The target is a DUF7793 domain-containing protein from Flavobacteriaceae.

Target sequence: MGKTGYGNNQVADIHIDNGILHFVYKPNTILNLKNATAAVNQRLAVQKDRAYPIFCDVRGLVSSDKEGRDYLAKQGSVLVKAVGILASDPLTNRIISFYMNNSKPRIPTKVFSQRFAALSFLEKFTGSK

Starting binder: NSNLSGDPLADTIYIMLKLRSFLEALRNGEEERARRILRSLMYEISPDRSPEEVERMFEEMYEIGKEMVRRQ

Predicted starting complex, target first:
């Protein structure tokens, strides 16, 4: 077994690799309260007591509701050192980057159009503690 | 703001999905709906900017969206 903390659920593929937790929403996933709760619980089960930098691929989501997003907002940052978010198109990245320049995230958070760039950003946060 | 919580991940998801709706409306030739979706979003993410600034950003992003749809 080459991987530790490997988790798999219906909402996302979750695994830890080289000190980064990879969280990839499955295609055609709806972010409602049920699925957001499941996603956070599975992530925490894979992490146990350890905080990680998170690579989060949101491209598989096709809809969300306020309850699901609010649950992520309240409970989604537990044991998170940093977040690298993968969103795939230039318009989305441009608008989100503008929005994030106006907000003050408590945890280092950036949006990327390429997986490699997100992982490169996250490597800075892979140390213990 | 009821749709934006201030959490970067949750807000990114909301913004991404609204932009997909905007691009779909453009792709379907629903120009009035596309403008309403994008304009509303630009105001939602810019609470501290003047309407003049928001409308300039809206026009810029609208033109980018049209170019993306034209290229397929």

All structures and outcomes here are model predictions, and none has been tested experimentally.

The first trial is p.Leu17Tyr, in the binder's first helix, where leucine lies against the target's Val62, Ser63 and Ser64 loop. Introducing it decreases the predicted affinity. Tyrosine keeps only Ser63, and the binder's Ile13 and Arg20 also lose contacts, suggesting that the ring is too bulky here. The starting design remains the incumbent, the best so far.

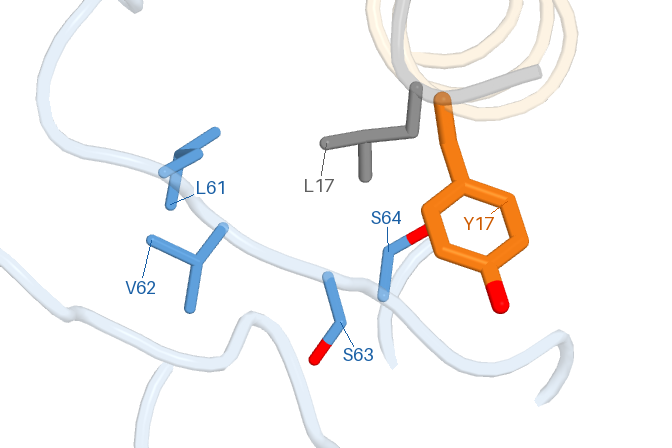
The p.Leu17Tyr site, with the old side chain in gray, the new one in orange and target residues Leu61 to Ser64 in blue. Here and below, any dashes link polar atoms that lie close in one sampled model; the description keeps to bonds found in a majority of the models.

In the binder's opening loop, p.Ser2Gln changes a residue with a backbone hydrogen bond to the target's Lys66. The predicted consequence for complex formation is negligible. The bond persists, as might be expected of one made through backbone, and serine stays.

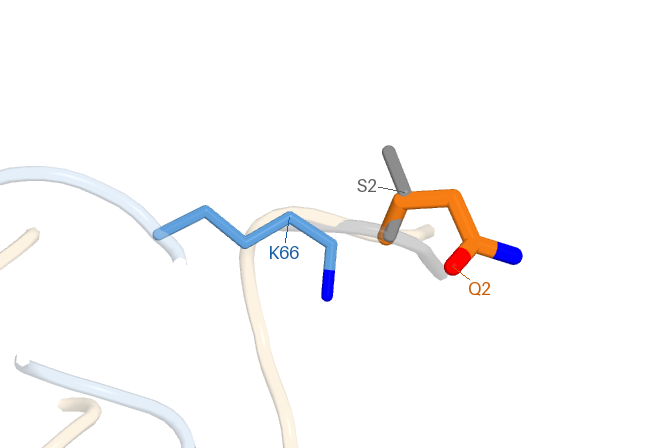
The p.Ser2Gln replacement beside target Lys66.

Next, p.Ala10Leu enlarges a first-helix residue resting on the target's Arg69. It is predicted to be highly detrimental to binding. Leucine reaches the target's Leu72 as well, but probably needs more room than this spot offers, so the extra contact buys nothing.

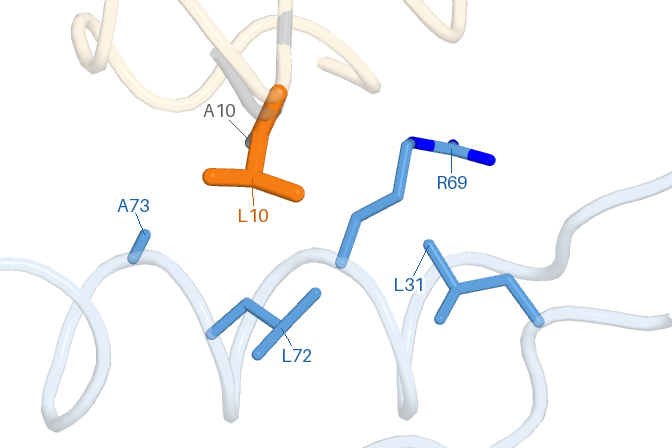
The p.Ala10Leu replacement with target Leu31, Arg69, Leu72 and Ala73.

The following trial pairs p.Pro8Glu with p.Asp11Trp. At the start of the first helix, proline touches the target's Met100, Pro105 and Thr109, while aspartate hydrogen-bonds to its Tyr99. For the binder carrying both, modelled association is strongly disfavored relative to the incumbent. Both positions keep their partners, though the binder's Ser2 loses its bond. Charge near Met100 or bulk beside Tyr99 could be responsible; the trial cannot separate them.

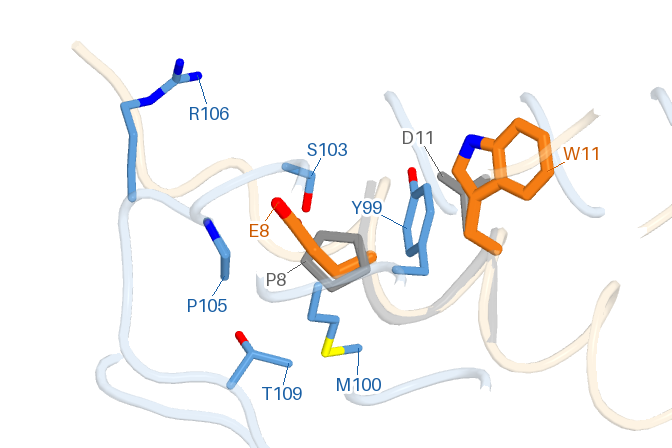
The p.Pro8Glu and p.Asp11Trp replacements near target Tyr99, Met100, Pro105 and Thr109.

On its own, p.Pro8Gly removes the proline ring from that same patch. This appears to boost predicted binding, and the variant becomes the incumbent. Glycine only grazes the patch, while the binder's Ala10 gains contact with the target's Ala73. Losing the ring may let the helix settle closer.

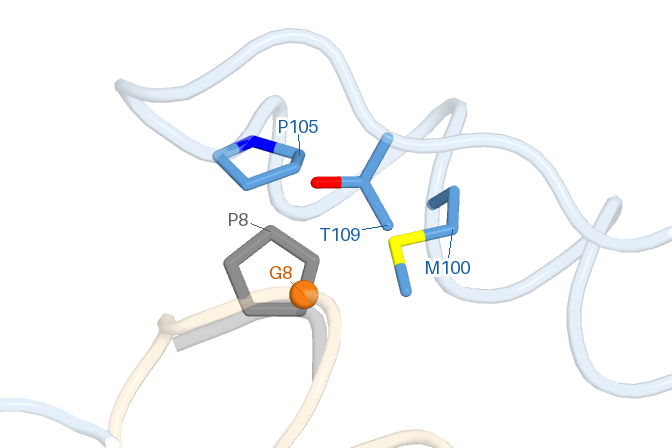
The p.Pro8Gly replacement with target Met100, Pro105 and Thr109.

Then come p.Tyr14Ser and p.Glu60Ala. The first-helix tyrosine leans on the target's Arg69, and the third-helix glutamate forms a salt bridge with its Arg94. Introducing the pair lowers the computed affinity. Serine still meets Arg69, but alanine has no lasting partner. Losing either the aromatic surface or the charge pair could explain the decline, and neither replacement is kept.

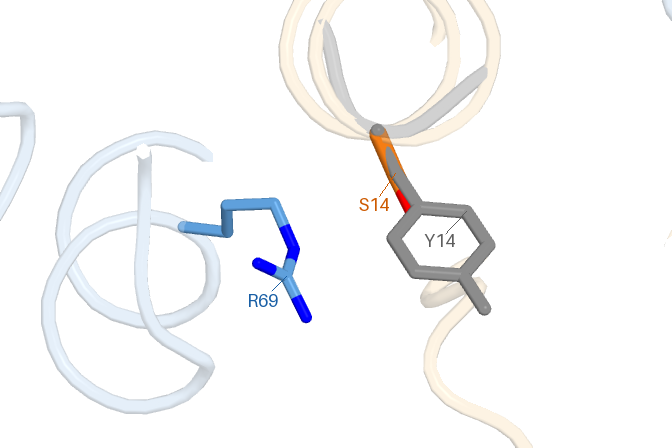
The p.Tyr14Ser replacement beside target Arg69.

With p.Gly8Lys, a long side chain takes the place of the glycine that skims the target's Met100 and Thr109. The predicted consequence is a loss in binding. Lysine touches both and hydrogen-bonds to the Thr109 backbone, yet the binder's Ala10 lets go of Ala73. This fits the idea that the helix sits best with no side chain here, so glycine stays.

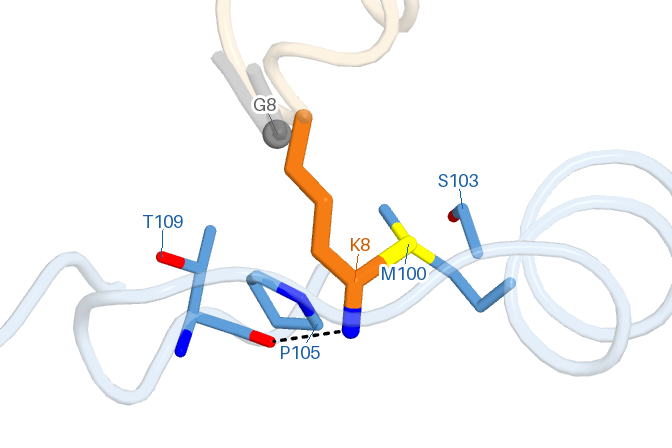
The p.Gly8Lys replacement with target Met100, Ser103, Pro105 and Thr109.

In the third helix, p.Met61Ile alters a residue nestled against the target's Leu91, Arg94 and Ile95. It is predicted to be neutral for binding and is not adopted. Isoleucine gives up Arg94 but retains the two hydrophobic partners, which may be the ones that matter.

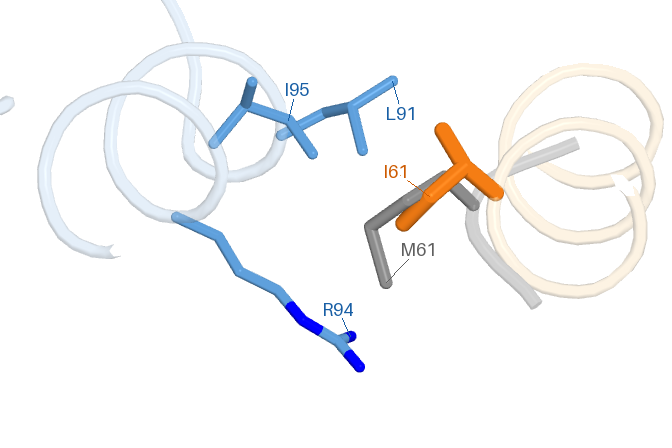
The p.Met61Ile replacement with target Leu91, Arg94 and Ile95.

Back in the opening loop, p.Leu4Phe changes a leucine that touches the target's Tyr99. Modelled association is on par with the incumbent, which stands. Phenylalanine makes the same contact, so either hydrophobic side chain seems adequate.

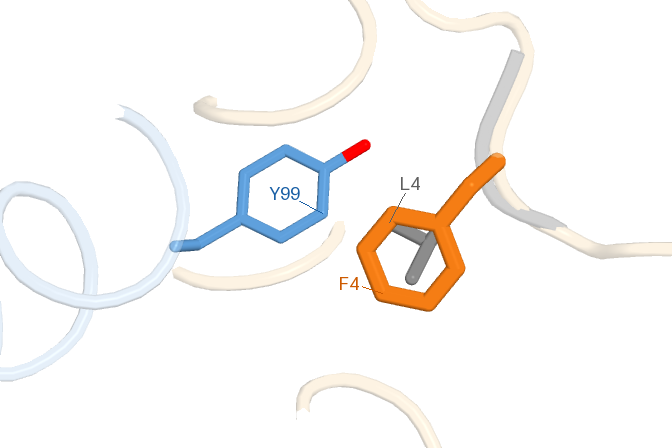
The p.Leu4Phe replacement beside target Tyr99.

Another trial combines p.Leu4Pro with p.Leu17Ile, changing the leucines that meet the target's Tyr99 and its Val62 to Ser64 loop, respectively. Together they appear to compromise predicted binding severely. Isoleucine keeps the loop contacts, but proline scarcely reaches Tyr99, and the binder's Ser2 and Asn3 lose their hydrogen bonds to the target's Lys66 and Arg69. Proline may distort the opening loop, although a cost from the branched isoleucine cannot be excluded.

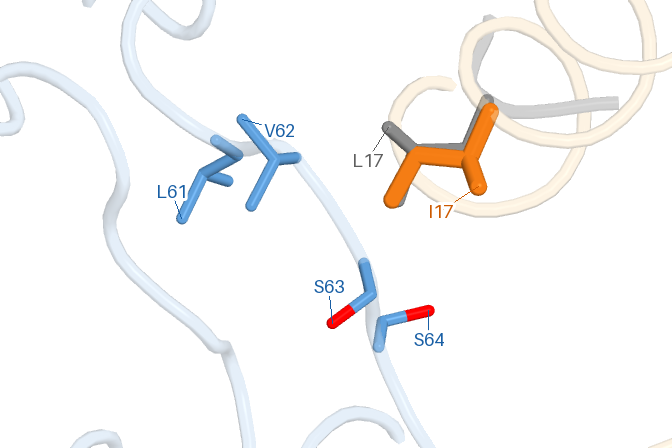
The p.Leu17Ile replacement with target Leu61 to Ser64.

The next pair is p.Thr12Ala and p.Met68Gln. The first-helix threonine contacts the target's Ile85 and Ile96, and the third-helix methionine lies against its Asp89 and Leu91. Introducing both increases the predicted affinity, and they join Gly8 in the new incumbent. Alanine keeps Ile96, the binder's Leu9 now reaches the target's Val83, and glutamine hydrogen-bonds to Asp89 and the Leu91 backbone. Removing a hydroxyl from hydrophobic surroundings could help, as could giving aspartate a polar partner, but neither is tested alone.

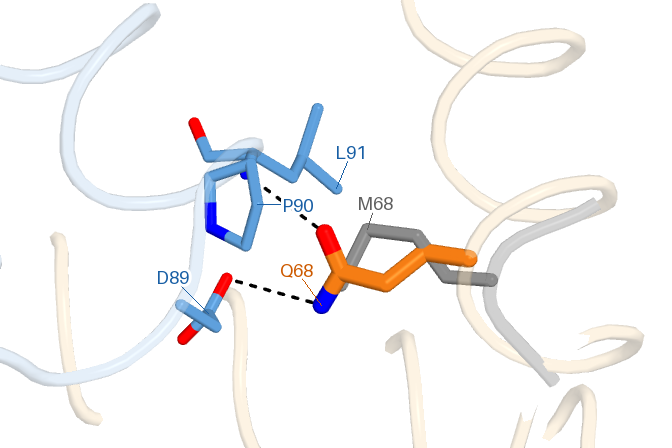
The p.Met68Gln replacement with target Asp89, Pro90 and Leu91.

Further along the first helix are p.Leu19Arg and p.Arg20Lys. Leucine sits against the target's Leu91, Thr92 and Ile95, while arginine hydrogen-bonds to its Leu61 backbone. The predicted consequence is weaker complex formation, so the incumbent holds. The new arginine makes a salt bridge with the target's Asp89 and a hydrogen bond to Thr92, whereas lysine loses the backbone bond and only brushes Val62. That loss, or the cost of placing charge among hydrophobic residues, may outweigh the gains.

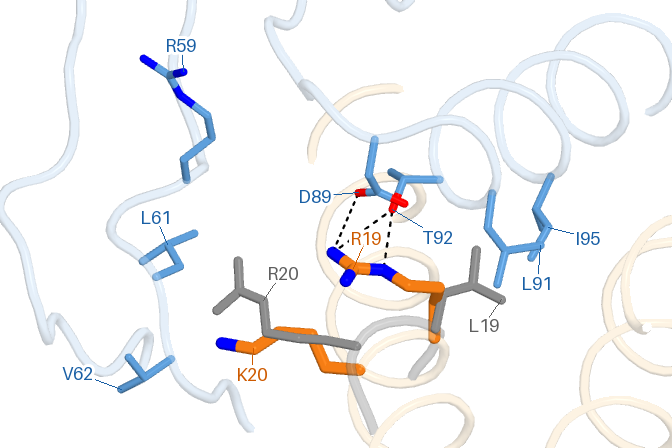
The p.Leu19Arg and p.Arg20Lys replacements with target Leu61, Val62, Asp89, Leu91, Thr92 and Ile95.

In the same helix, p.Ile13Tyr and p.Phe22Met change an isoleucine tucked against the target's Leu31, Val58 and Leu61, and a phenylalanine touching its Leu91. The combination is predicted to be neutral and is set aside. Tyrosine adds the target's Cys56 and Leu72 and hydrogen-bonds to its Tyr25, while methionine keeps Leu91. There seems to be room for a ring at position 13, but the contacts do not explain why nothing is gained.

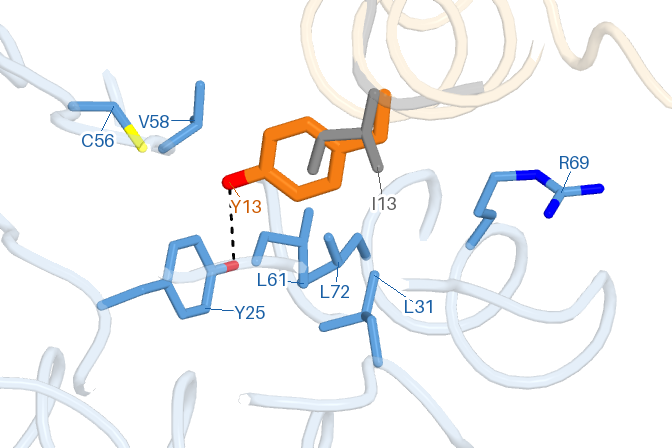
The p.Ile13Tyr replacement with target Tyr25, Leu31, Cys56, Val58, Leu61 and Leu72.

The replacement p.Ile15Pro falls within the first helix, where isoleucine meets the target's Ile96 and Tyr99. Modelled association is disfavored relative to the incumbent. Proline retains both partners, but the binder's opening loop trades its bonds to the target's Lys66 and Arg69 for other contacts. Lacking a backbone amide hydrogen, proline probably strains the helix and shifts what precedes it.

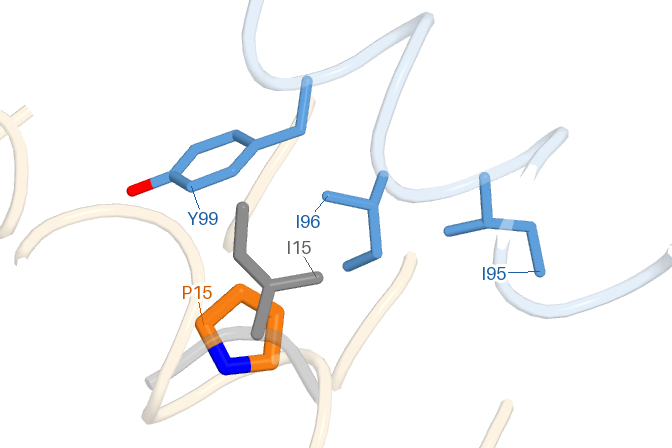
The p.Ile15Pro replacement with target Ile95, Ile96 and Tyr99.

Next are p.Ser5Thr and p.Phe22Val. The loop serine lightly touches the target's Asp70 and Ala73, and the phenylalanine rests on its Leu91. The pair appears neutral for predicted binding and is not retained. Threonine settles against Ala73 and valine loses steady contact, while the binder's Leu23 picks up Leu91, perhaps compensating.

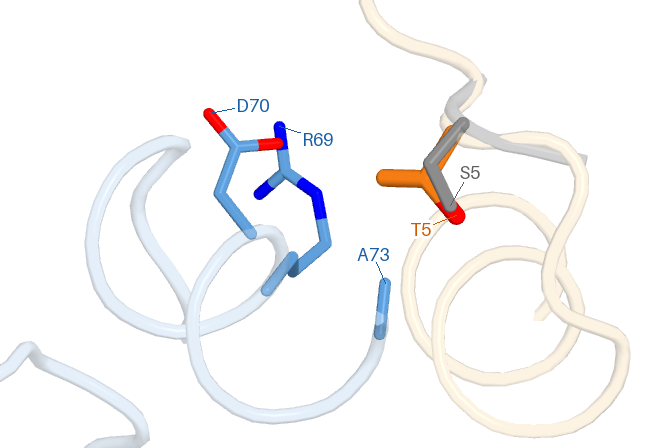
The p.Ser5Thr replacement with target Arg69, Asp70 and Ala73.

With p.Asn3Gly and p.Met16Lys, the binder changes a loop asparagine hydrogen-bonded to the target's Arg69 and a first-helix methionine against its Val58 and Thr92. Introducing them leaves the predicted affinity about the same, and neither is kept. Glycine loses the bond. Lysine preserves methionine's contacts and hydrogen-bonds to the target's Val58 and Leu61 backbone, while the binder's Arg20 loses its own bond to Leu61. These exchanges may simply cancel.

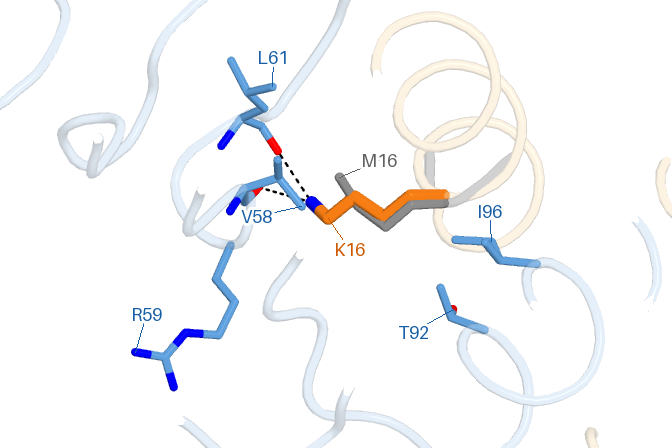
The p.Met16Lys replacement with target Val58, Arg59, Leu61, Thr92 and Ile96.

The best design overall carries p.Pro8Gly, p.Thr12Ala and p.Met68Gln. It is predicted to bind far better than the starting binder, with a confidently modelled interface.

Final binder: NSNLSGDGLADAIYIMLKLRSFLEALRNGEEERARRILRSLMYEISPDRSPEEVERMFEEMYEIGKEQVRRQ

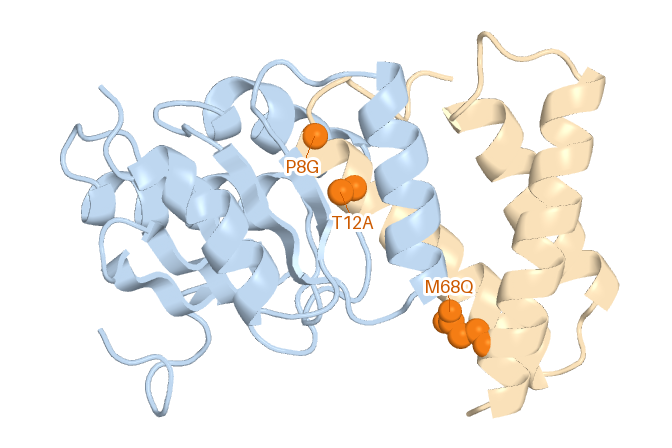
The whole final complex, with the target in pale blue, the binder in pale orange and the side chains that differ from the start as orange spheres.

The predictions favor a binder whose first helix carries most of the interface, with hydrophobic side chains at positions 9, 13, 15, 17 and 19. These cover the target's Val83 and Ile85, its Val58 to Ser64 stretch, and its helix from Leu91 to Tyr99. The binder's Ile45, Met57, Met61 and Ile64 add further cover along that helix. Small residues are favored near the start of the first helix: glycine at 8, alanine at 10 and, on the evidence of a paired change, alanine at 12.

Among polar contacts, the favored design has Gln68 facing the target's Asp89, Asp11 bonded to its Tyr99 and Arg20 to its Leu61 backbone, though none is isolated by a trial. Binder positions 2, 4 and 61 tolerate the single swaps glutamine, phenylalanine and isoleucine, respectively. The predictions argue against lysine at 8, leucine at 10, tyrosine at 17 and proline at 15, and less certainly against proline at 4 or arginine at 19. Above all, they seem to favor a well-seated first helix over extra contacts from larger side chains.